Researcher: What surface does the binder cover?

Modeller: An acid-rich helix and its adjoining loop, nearby strands, and a loop leading into another helix, on an Lrp/AsnC ligand binding domain-containing protein from an unclassified Rhizobium. Every structure and binding outcome here comes from computation rather than experiment.

Researcher: The binder is an antibody Fv, numbered sequentially along each chain.

Target: MTTCVFVQLQCKPGKAYDVADRVYEREIASEIYSTSGEFDLLIKLYIPDRQDIGHFINNNILGIDGISRSLTTMTFKAF

Starting design: VH: EVQLQQSGAELVRPGASVKLSCTASGFDITNSFLHWVKQRPEQGLEWIGRIAVHKGRTRYAPKFQDKATITADTSSNTAYLQLSSLTSEDTAVYYCTRYIKGYGYKFDYWGQGTTLTVSS VL: DIQMTQTTSSLSASLGDRVTISCRASQDIDYALNWYQQKPDGTVKLLIYYTDSLYSGVPSRFSGSGSGTDYSLTISNLEQEDIATYFCQQSYSTPRTFGGGTKLEIK

Predicted structure:
Amino acid sequence: MTTCVFVQLQCKPGKAYDVADRVYEREIASEIYSTSGEFDLLIKLYIPDRQDIGHFINNNILGIDGISRSLTTMTFKAF
Amino acid sequence: EVQLQQSGAELVRPGASVKLSCTASGFDITNSFLHWVKQRPEQGLEWIGRIAVHKGRTRYAPKFQDKATITADTSSNTAYLQLSSLTSEDTAVYYCTRYIKGYGYKFDYWGQGTTLTVSS
Amino acid sequence: DIQMTQTTSSLSASLGDRVTISCRASQDIDYALNWYQQKPDGTVKLLIYYTDSLYSGVPSRFSGSGSGTDYSLTISNLEQEDIATYFCQQSYSTPRTFGGGTKLEIK
Repeated sequence: MTTCVFVQLQCKPGKAYDVADRVYEREIASEIYSTSGEFDLLIKLYIPDRQDIGHFINNNILGIDGISRSLTTMTFKAF
Repeated sequence: EVQLQQSGAELVRPGASVKLSCTASGFDITNSFLHWVKQRPEQGLEWIGRIAVHKGRTRYAPKFQDKATITADTSSNTAYLQLSSLTSEDTAVYYCTRYIKGYGYKFDYWGQGTTLTVSS
Repeated sequence: DIQMTQTTSSLSASLGDRVTISCRASQDIDYALNWYQQKPDGTVKLLIYYTDSLYSGVPSRFSGSGSGTDYSLTISNLEQEDIATYFCQQSYSTPRTFGGGTKLEIK
């Protein structure tokens, strides 16, 4: 079983597409979008229920250079 | 239906080069990671490398860095593995396989394999 | 790189038996472990992903378990069609790496 998780990233000026490319190459994201507003990227992940979500995000996303801020949203039910 | 169709068996001489192909049907390779795997007779599977087709970016296992070149042609929906300076150690079956990024993190579809024989 | 080890290179068992194939990772892979079946004709198919999730169309007599560095594949009620070589593969990090395989033979 997996949990659907969304991660929004705010990136340093001019870094959003570089960060998106590095997330893409990590082979972990089902979807990556550039967005308007406070955040620059929206990432959709499916994380197995047994994996530590915090460690997964830290190990695969938050070490990427060019990230200023992140917001992780866990989901409960899809409609 | 999803399929990966690989090119036919090759018999080549030492020192030559060969280019193997893997054509996808039932999906577009553009947003895929295509991987190549080597299996010598009665041995395990060795990961050679992969291409992130969207950007054409490759990654290789260290032992294949100077042996293998992976490319893709999105117009023909085909990935390629080129092997150079062939020796008897390159005699093997070569598989292409699709890696699902995001959900699943798995090799869900495999080509039938291509047998390469390097012999004088 | 993460090394995957299958210390048993071959097993012999009887029809109807329960067999277990082991796989060890050189570091914690946090359940990111897949199992593949290679038939004698060379055909390779995915059996199990994320330690214990059955891939579509795989018989329920196949099951997976494990955590950390130690994982296993169990085949209950062994059938003739289960003659194959079984490979584990870690999906925790790039490069994706495979175990050396365990060949299963029926007595």

What do heavy-chain Ser32Asp and Gly102Tyr do?

Modeller: Computed binding stays about level, so neither is kept. Position 32 has no steady contact either way. Gly102 only grazes the target, whereas tyrosine rests against target Ser30 and Tyr46. Losses elsewhere, including a hydrogen bond to target Asn59, may offset that.

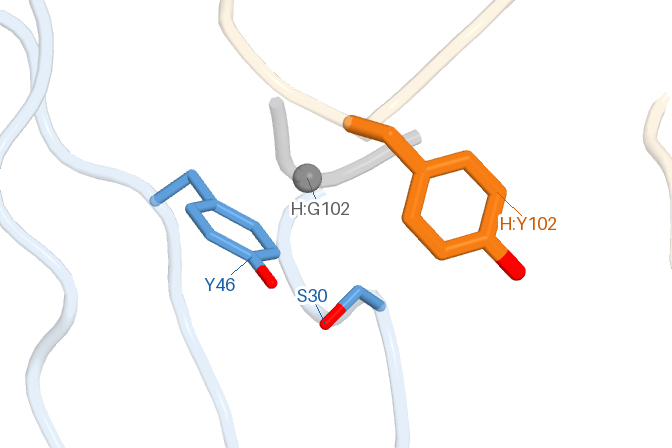
Heavy-chain Gly102Tyr near target Ser30 and Tyr46, with the old side chain gray, the new one orange and target residues blue. The close-ups each come from a single predicted structure, whose polar contacts are dashed; some don't hold up in repeat predictions, and the text doesn't count them.

Researcher: And heavy-chain Tyr105Ile with light-chain Asp52Lys?

Modeller: Predicted affinity decreases, and both are dropped. Tyr105 lies against target Ile28 and Phe56, while light-chain Asp52 forms a salt bridge with target Arg50. The variant cannot be placed reliably, so the lost ring and charge repulsion are only possible causes.

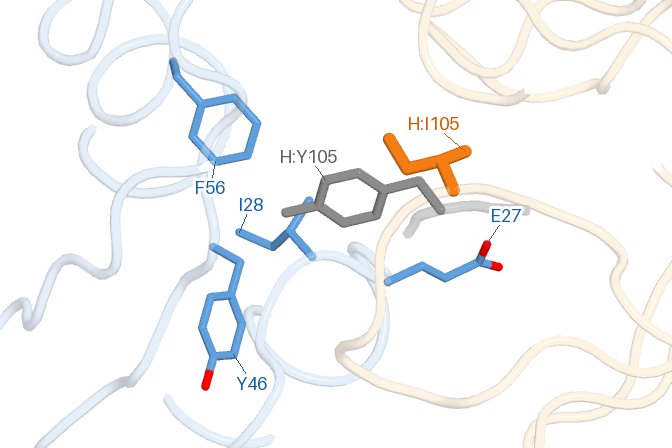
Heavy-chain Tyr105Ile overlaid on the earlier pose, near target Ile28 and Phe56.

Researcher: What about heavy-chain Phe33Val and His54Tyr?

Modeller: The pair is predicted to be harmful and is discarded. Originally, Phe33 contacts target Tyr24 and Glu27, and His54 also meets that tyrosine. Valine may cover too little of this patch, but the new pose is too uncertain to tell.

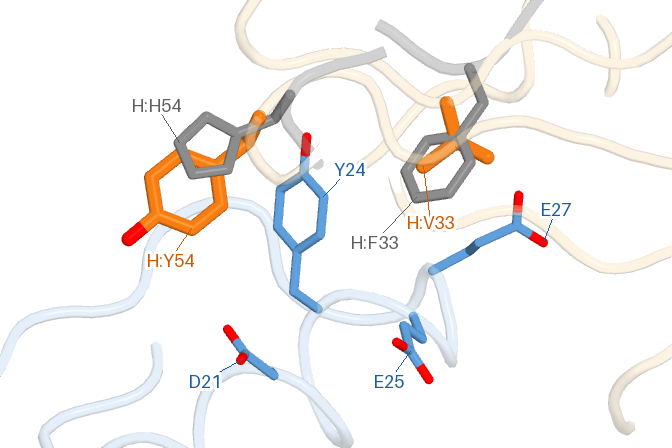
Heavy-chain Phe33Val and His54Tyr near target Tyr24 and Glu27.

Researcher: Heavy-chain Gly102Lys with Tyr105Leu?

Modeller: The modelled interaction is about as strong, so the start remains the working design. Lysine reaches target Tyr46, which glycine does not. Leucine retains the contact with target Ile28 but gives up Phe56, so gains and losses may cancel.

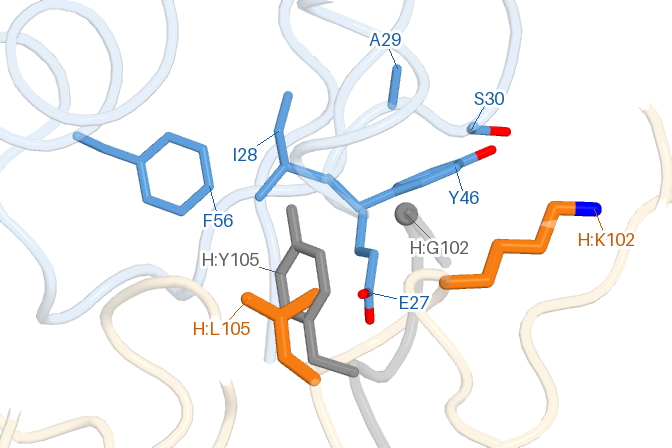
Heavy-chain Gly102Lys and Tyr105Leu with target Ile28, Tyr46 and Phe56.

Researcher: How do light-chain Asp30Glu and Tyr50Ser fare?

Modeller: Computed binding goes up, and both enter the working design. Glu30 stays against target Gln51 but trades a hydrogen bond there for bonds to target His55 and the target Asp52 backbone, plausibly through its longer reach. Ser50 exchanges tyrosine's contact with target Pro48 for a bond from its own backbone to target Arg50. Either change could be responsible.

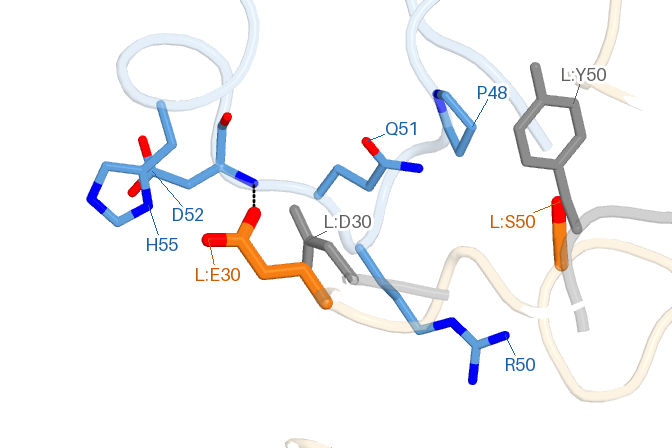
Light-chain Asp30Glu and Tyr50Ser with target Pro48, Arg50, Gln51, Asp52 and His55.

Researcher: What follows from heavy-chain Tyr99Leu and Lys101Leu?

Modeller: They are predicted to be harmless, though neither is adopted. Both leucines preserve contact with target Glu27, while lysine's bond to the target Ala29 backbone disappears. Nonpolar contact may suffice here.

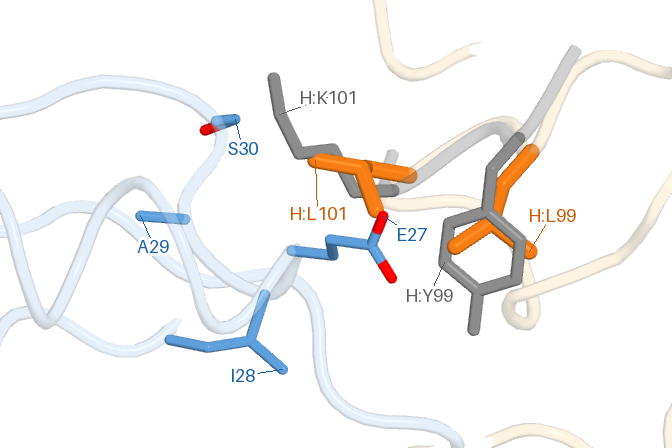
Heavy-chain Tyr99Leu and Lys101Leu near target Glu27 and Ala29.

Researcher: And heavy-chain Gly102Ser with light-chain Tyr92His?

Modeller: Predicted affinity hardly moves, and the working design stands. Serine meets target Tyr46 more fully than glycine does, but histidine loses tyrosine's hydrogen bond to target Asn59, perhaps an even trade.

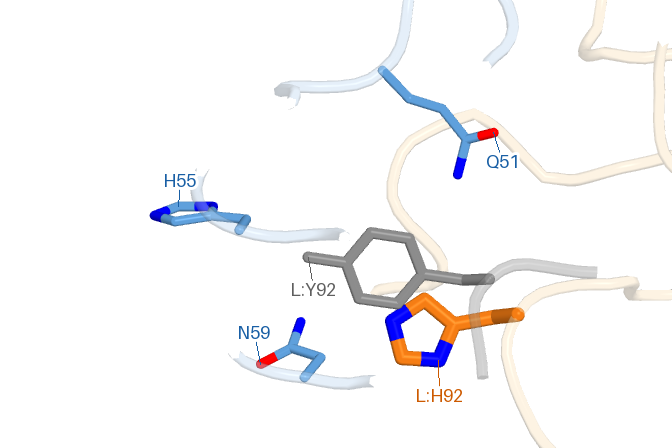
Light-chain Tyr92His near target His55 and Asn59.

Researcher: Heavy-chain Arg57Leu with Tyr105Trp?

Modeller: Computed binding is essentially unchanged, so neither is carried forward. Leucine touches target Asp21 and Glu25 without arginine's salt bridges, suggesting those are dispensable. Tryptophan still covers target Ile28 and Phe56, and its hydrogen bond goes to the target backbone at Glu27 instead of Ile28.

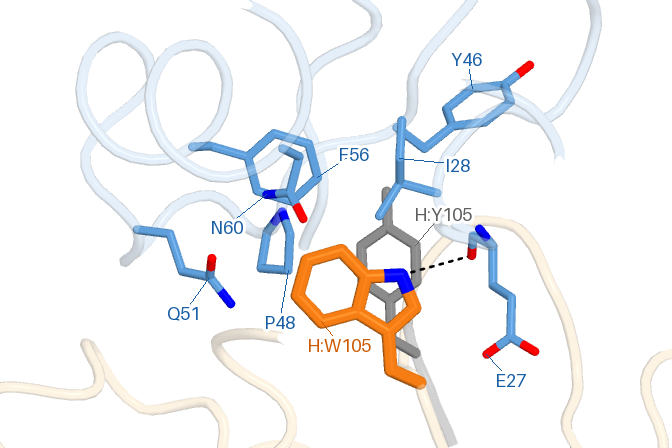
Heavy-chain Tyr105Trp with target Glu27, Ile28 and Phe56.

Researcher: What if heavy-chain Tyr105Trp comes with light-chain Tyr31Arg?

Modeller: The modelled interaction gets weaker, and this design is set aside. Tyr31 leans on target Arg50, whereas arginine scarcely reaches it, possibly through repulsion. Position 105 also loses its contact and hydrogen bond with target Ile28, so the cause may be shared.

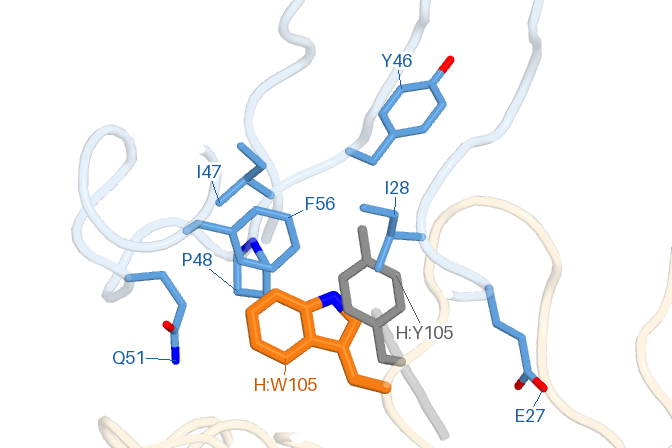
Heavy-chain Tyr105Trp with target Ile28, Pro48 and Phe56.

Researcher: How about heavy-chain His54Leu and Arg57Leu?

Modeller: Predicted affinity increases, making this the working design. Leu54 has less contact with target Tyr24 than histidine, and Leu57 sits against target Asp21 without the former salt bridges. Heavy-chain Lys55 now meets target Tyr24, but the contacts do not clearly explain the gain.

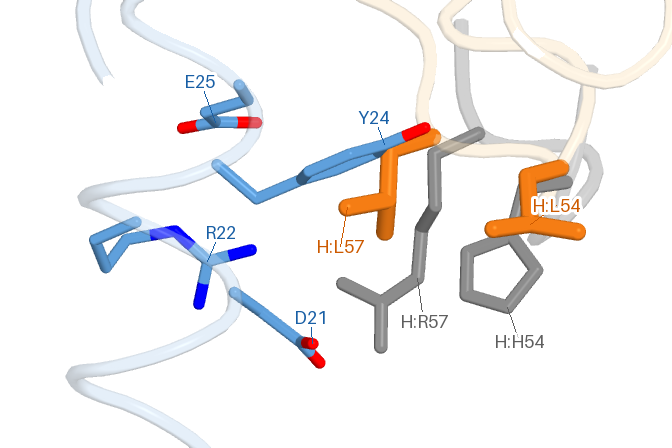
Heavy-chain His54Leu and Arg57Leu near target Asp21, Tyr24 and Glu25.

Researcher: Heavy-chain Gly102Val with light-chain Glu30His?

Modeller: Computed binding goes down, so both are dropped. Valine makes fuller contact with target Tyr46. Histidine touches target His55 but lacks glutamate's hydrogen bonds to that residue and the target Asp52 backbone, a likely cost.

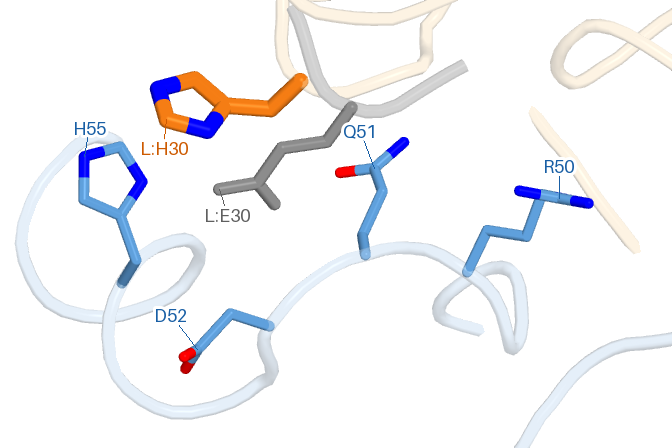
Light-chain Glu30His near target Gln51, Asp52 and His55.

Researcher: What do heavy-chain Lys55Asn and Tyr105Asp do?

Modeller: The modelled interaction gets far weaker, and neither stays. Asparagine replaces the salt bridge to target Asp21 with a hydrogen bond. Aspartate loses tyrosine's contacts with target Ile28, Pro48 and Phe56 and its bonds to the target backbone. A short acid probably suits this nonpolar patch poorly, especially beside target Glu27.

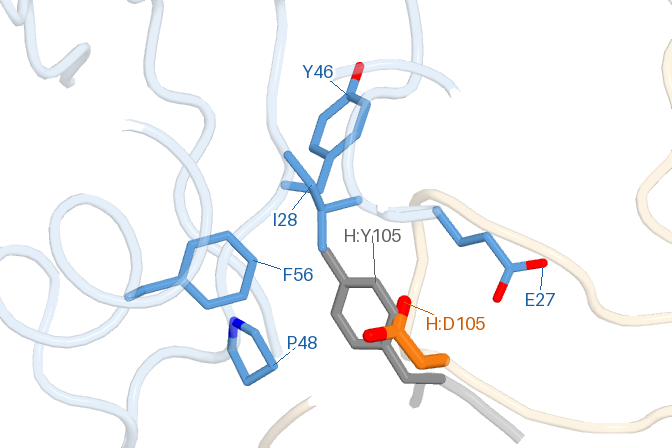
Heavy-chain Tyr105Asp with target Glu27, Ile28, Pro48 and Phe56.

Researcher: And heavy-chain Arg50Phe with light-chain Tyr31Glu?

Modeller: Together they are predicted to be harmful, so the working design stands. Phenylalanine stays against target Glu25 but loses arginine's bond to that backbone and its salt bridge with target Glu27. Glu31 gains a salt bridge with target Arg50, apparently too little compensation.

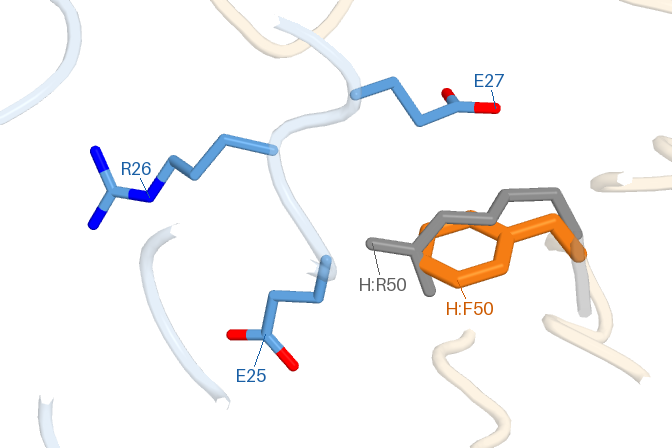
Heavy-chain Arg50Phe near target Glu25, Arg26 and Glu27.

Researcher: Heavy-chain Ala52Leu with Lys55Arg?

Modeller: Predicted affinity increases greatly, and both join the working design. Their partners are unchanged: both touch target Tyr24, and position 55 keeps its salt bridge with target Asp21. Elsewhere, heavy-chain Lys101 bonds to the target Ser30 backbone, and light-chain Thr94 meets target Arg26 and Glu27. The larger side chains may fit the helix more snugly, though their contributions cannot be separated.

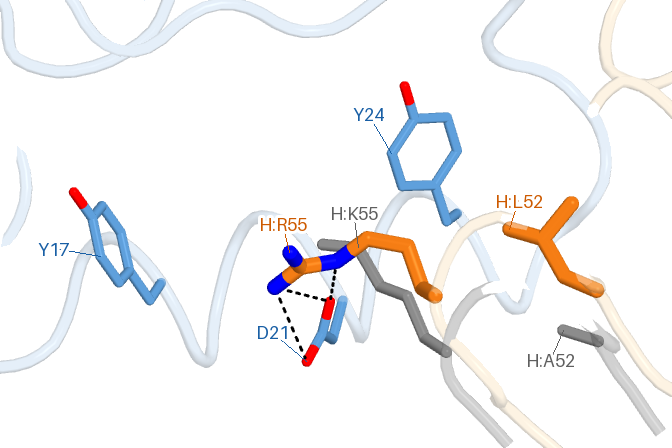
Heavy-chain Ala52Leu and Lys55Arg with target Tyr17, Asp21 and Tyr24.

Researcher: What about heavy-chain Gly104Arg with light-chain Ser50Tyr?

Modeller: Computed binding goes down sharply, and both are rejected. The restored tyrosine adds contacts with target Pro48 and Gln51. Gly104 has no steady contact, and arginine only brushes target Glu27 and Phe56. Hydrogen bonds to the target backbone at Glu25 and Ser30 vanish, suggesting that added bulk disturbs the fit.

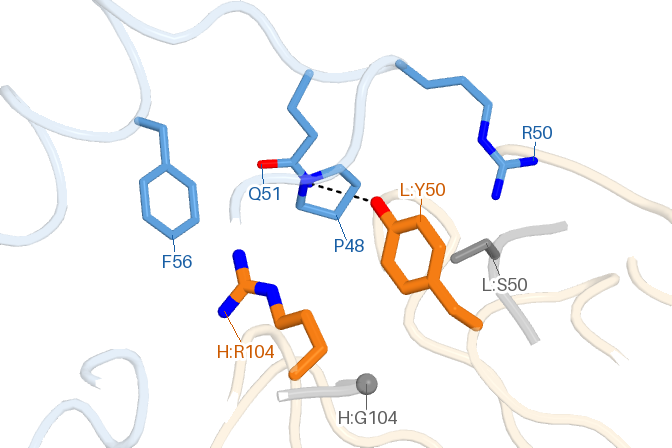
Heavy-chain Gly104Arg and light-chain Ser50Tyr near target Pro48, Arg50, Gln51 and Phe56.

Researcher: Which design is best overall?

Modeller: The one carrying light-chain Asp30Glu and Tyr50Ser with heavy-chain Ala52Leu, His54Leu, Lys55Arg and Arg57Leu. Its predicted binding is far stronger than the start's, and its interface is modelled with confidence.

Final design: VH: EVQLQQSGAELVRPGASVKLSCTASGFDITNSFLHWVKQRPEQGLEWIGRILVLRGLTRYAPKFQDKATITADTSSNTAYLQLSSLTSEDTAVYYCTRYIKGYGYKFDYWGQGTTLTVSS VL: DIQMTQTTSSLSASLGDRVTISCRASQDIEYALNWYQQKPDGTVKLLIYSTDSLYSGVPSRFSGSGSGTDYSLTISNLEQEDIATYFCQQSYSTPRTFGGGTKLEIK

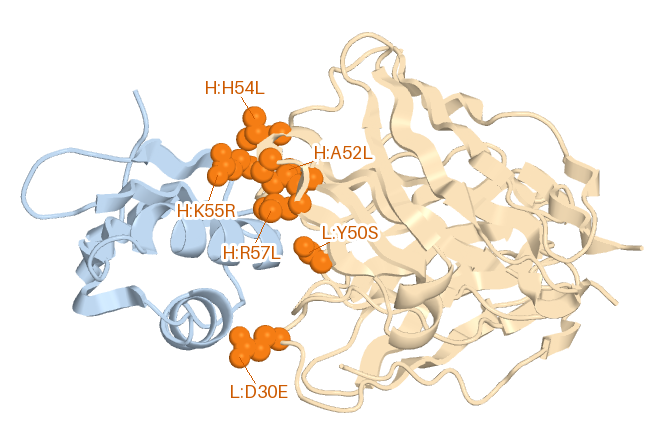
The final complex, with the target pale blue, the binder pale orange and side chains differing from the start as orange spheres.

Researcher: So what does this target want from a binder?

Modeller: Changes come in pairs, so single-position preferences are inferences. Along target Asp21, Tyr24 and Glu25, the predictions favor leucines at heavy-chain 52, 54 and 57, with arginine at 55 supplying the salt bridge. They favor keeping heavy-chain Arg50 against target Glu27. Target Ile28, Pro48 and Phe56 suit a large, mostly nonpolar side chain at heavy-chain 105: tyrosine also bonds to the target backbone, while leucine and tryptophan are tolerated in some combinations.

On the light chain, they favor Glu30 reaching target Asp52 and His55, with light-chain Tyr31, Asp52 and a small Ser50 around target Arg50.

They argue against positive charges facing target Arg50, an acid at heavy-chain 105, and added bulk at heavy-chain 104 together with light-chain 50. Enlarging heavy-chain 102 adds contact with target Tyr46, but brings no predicted gain in any pairing tried.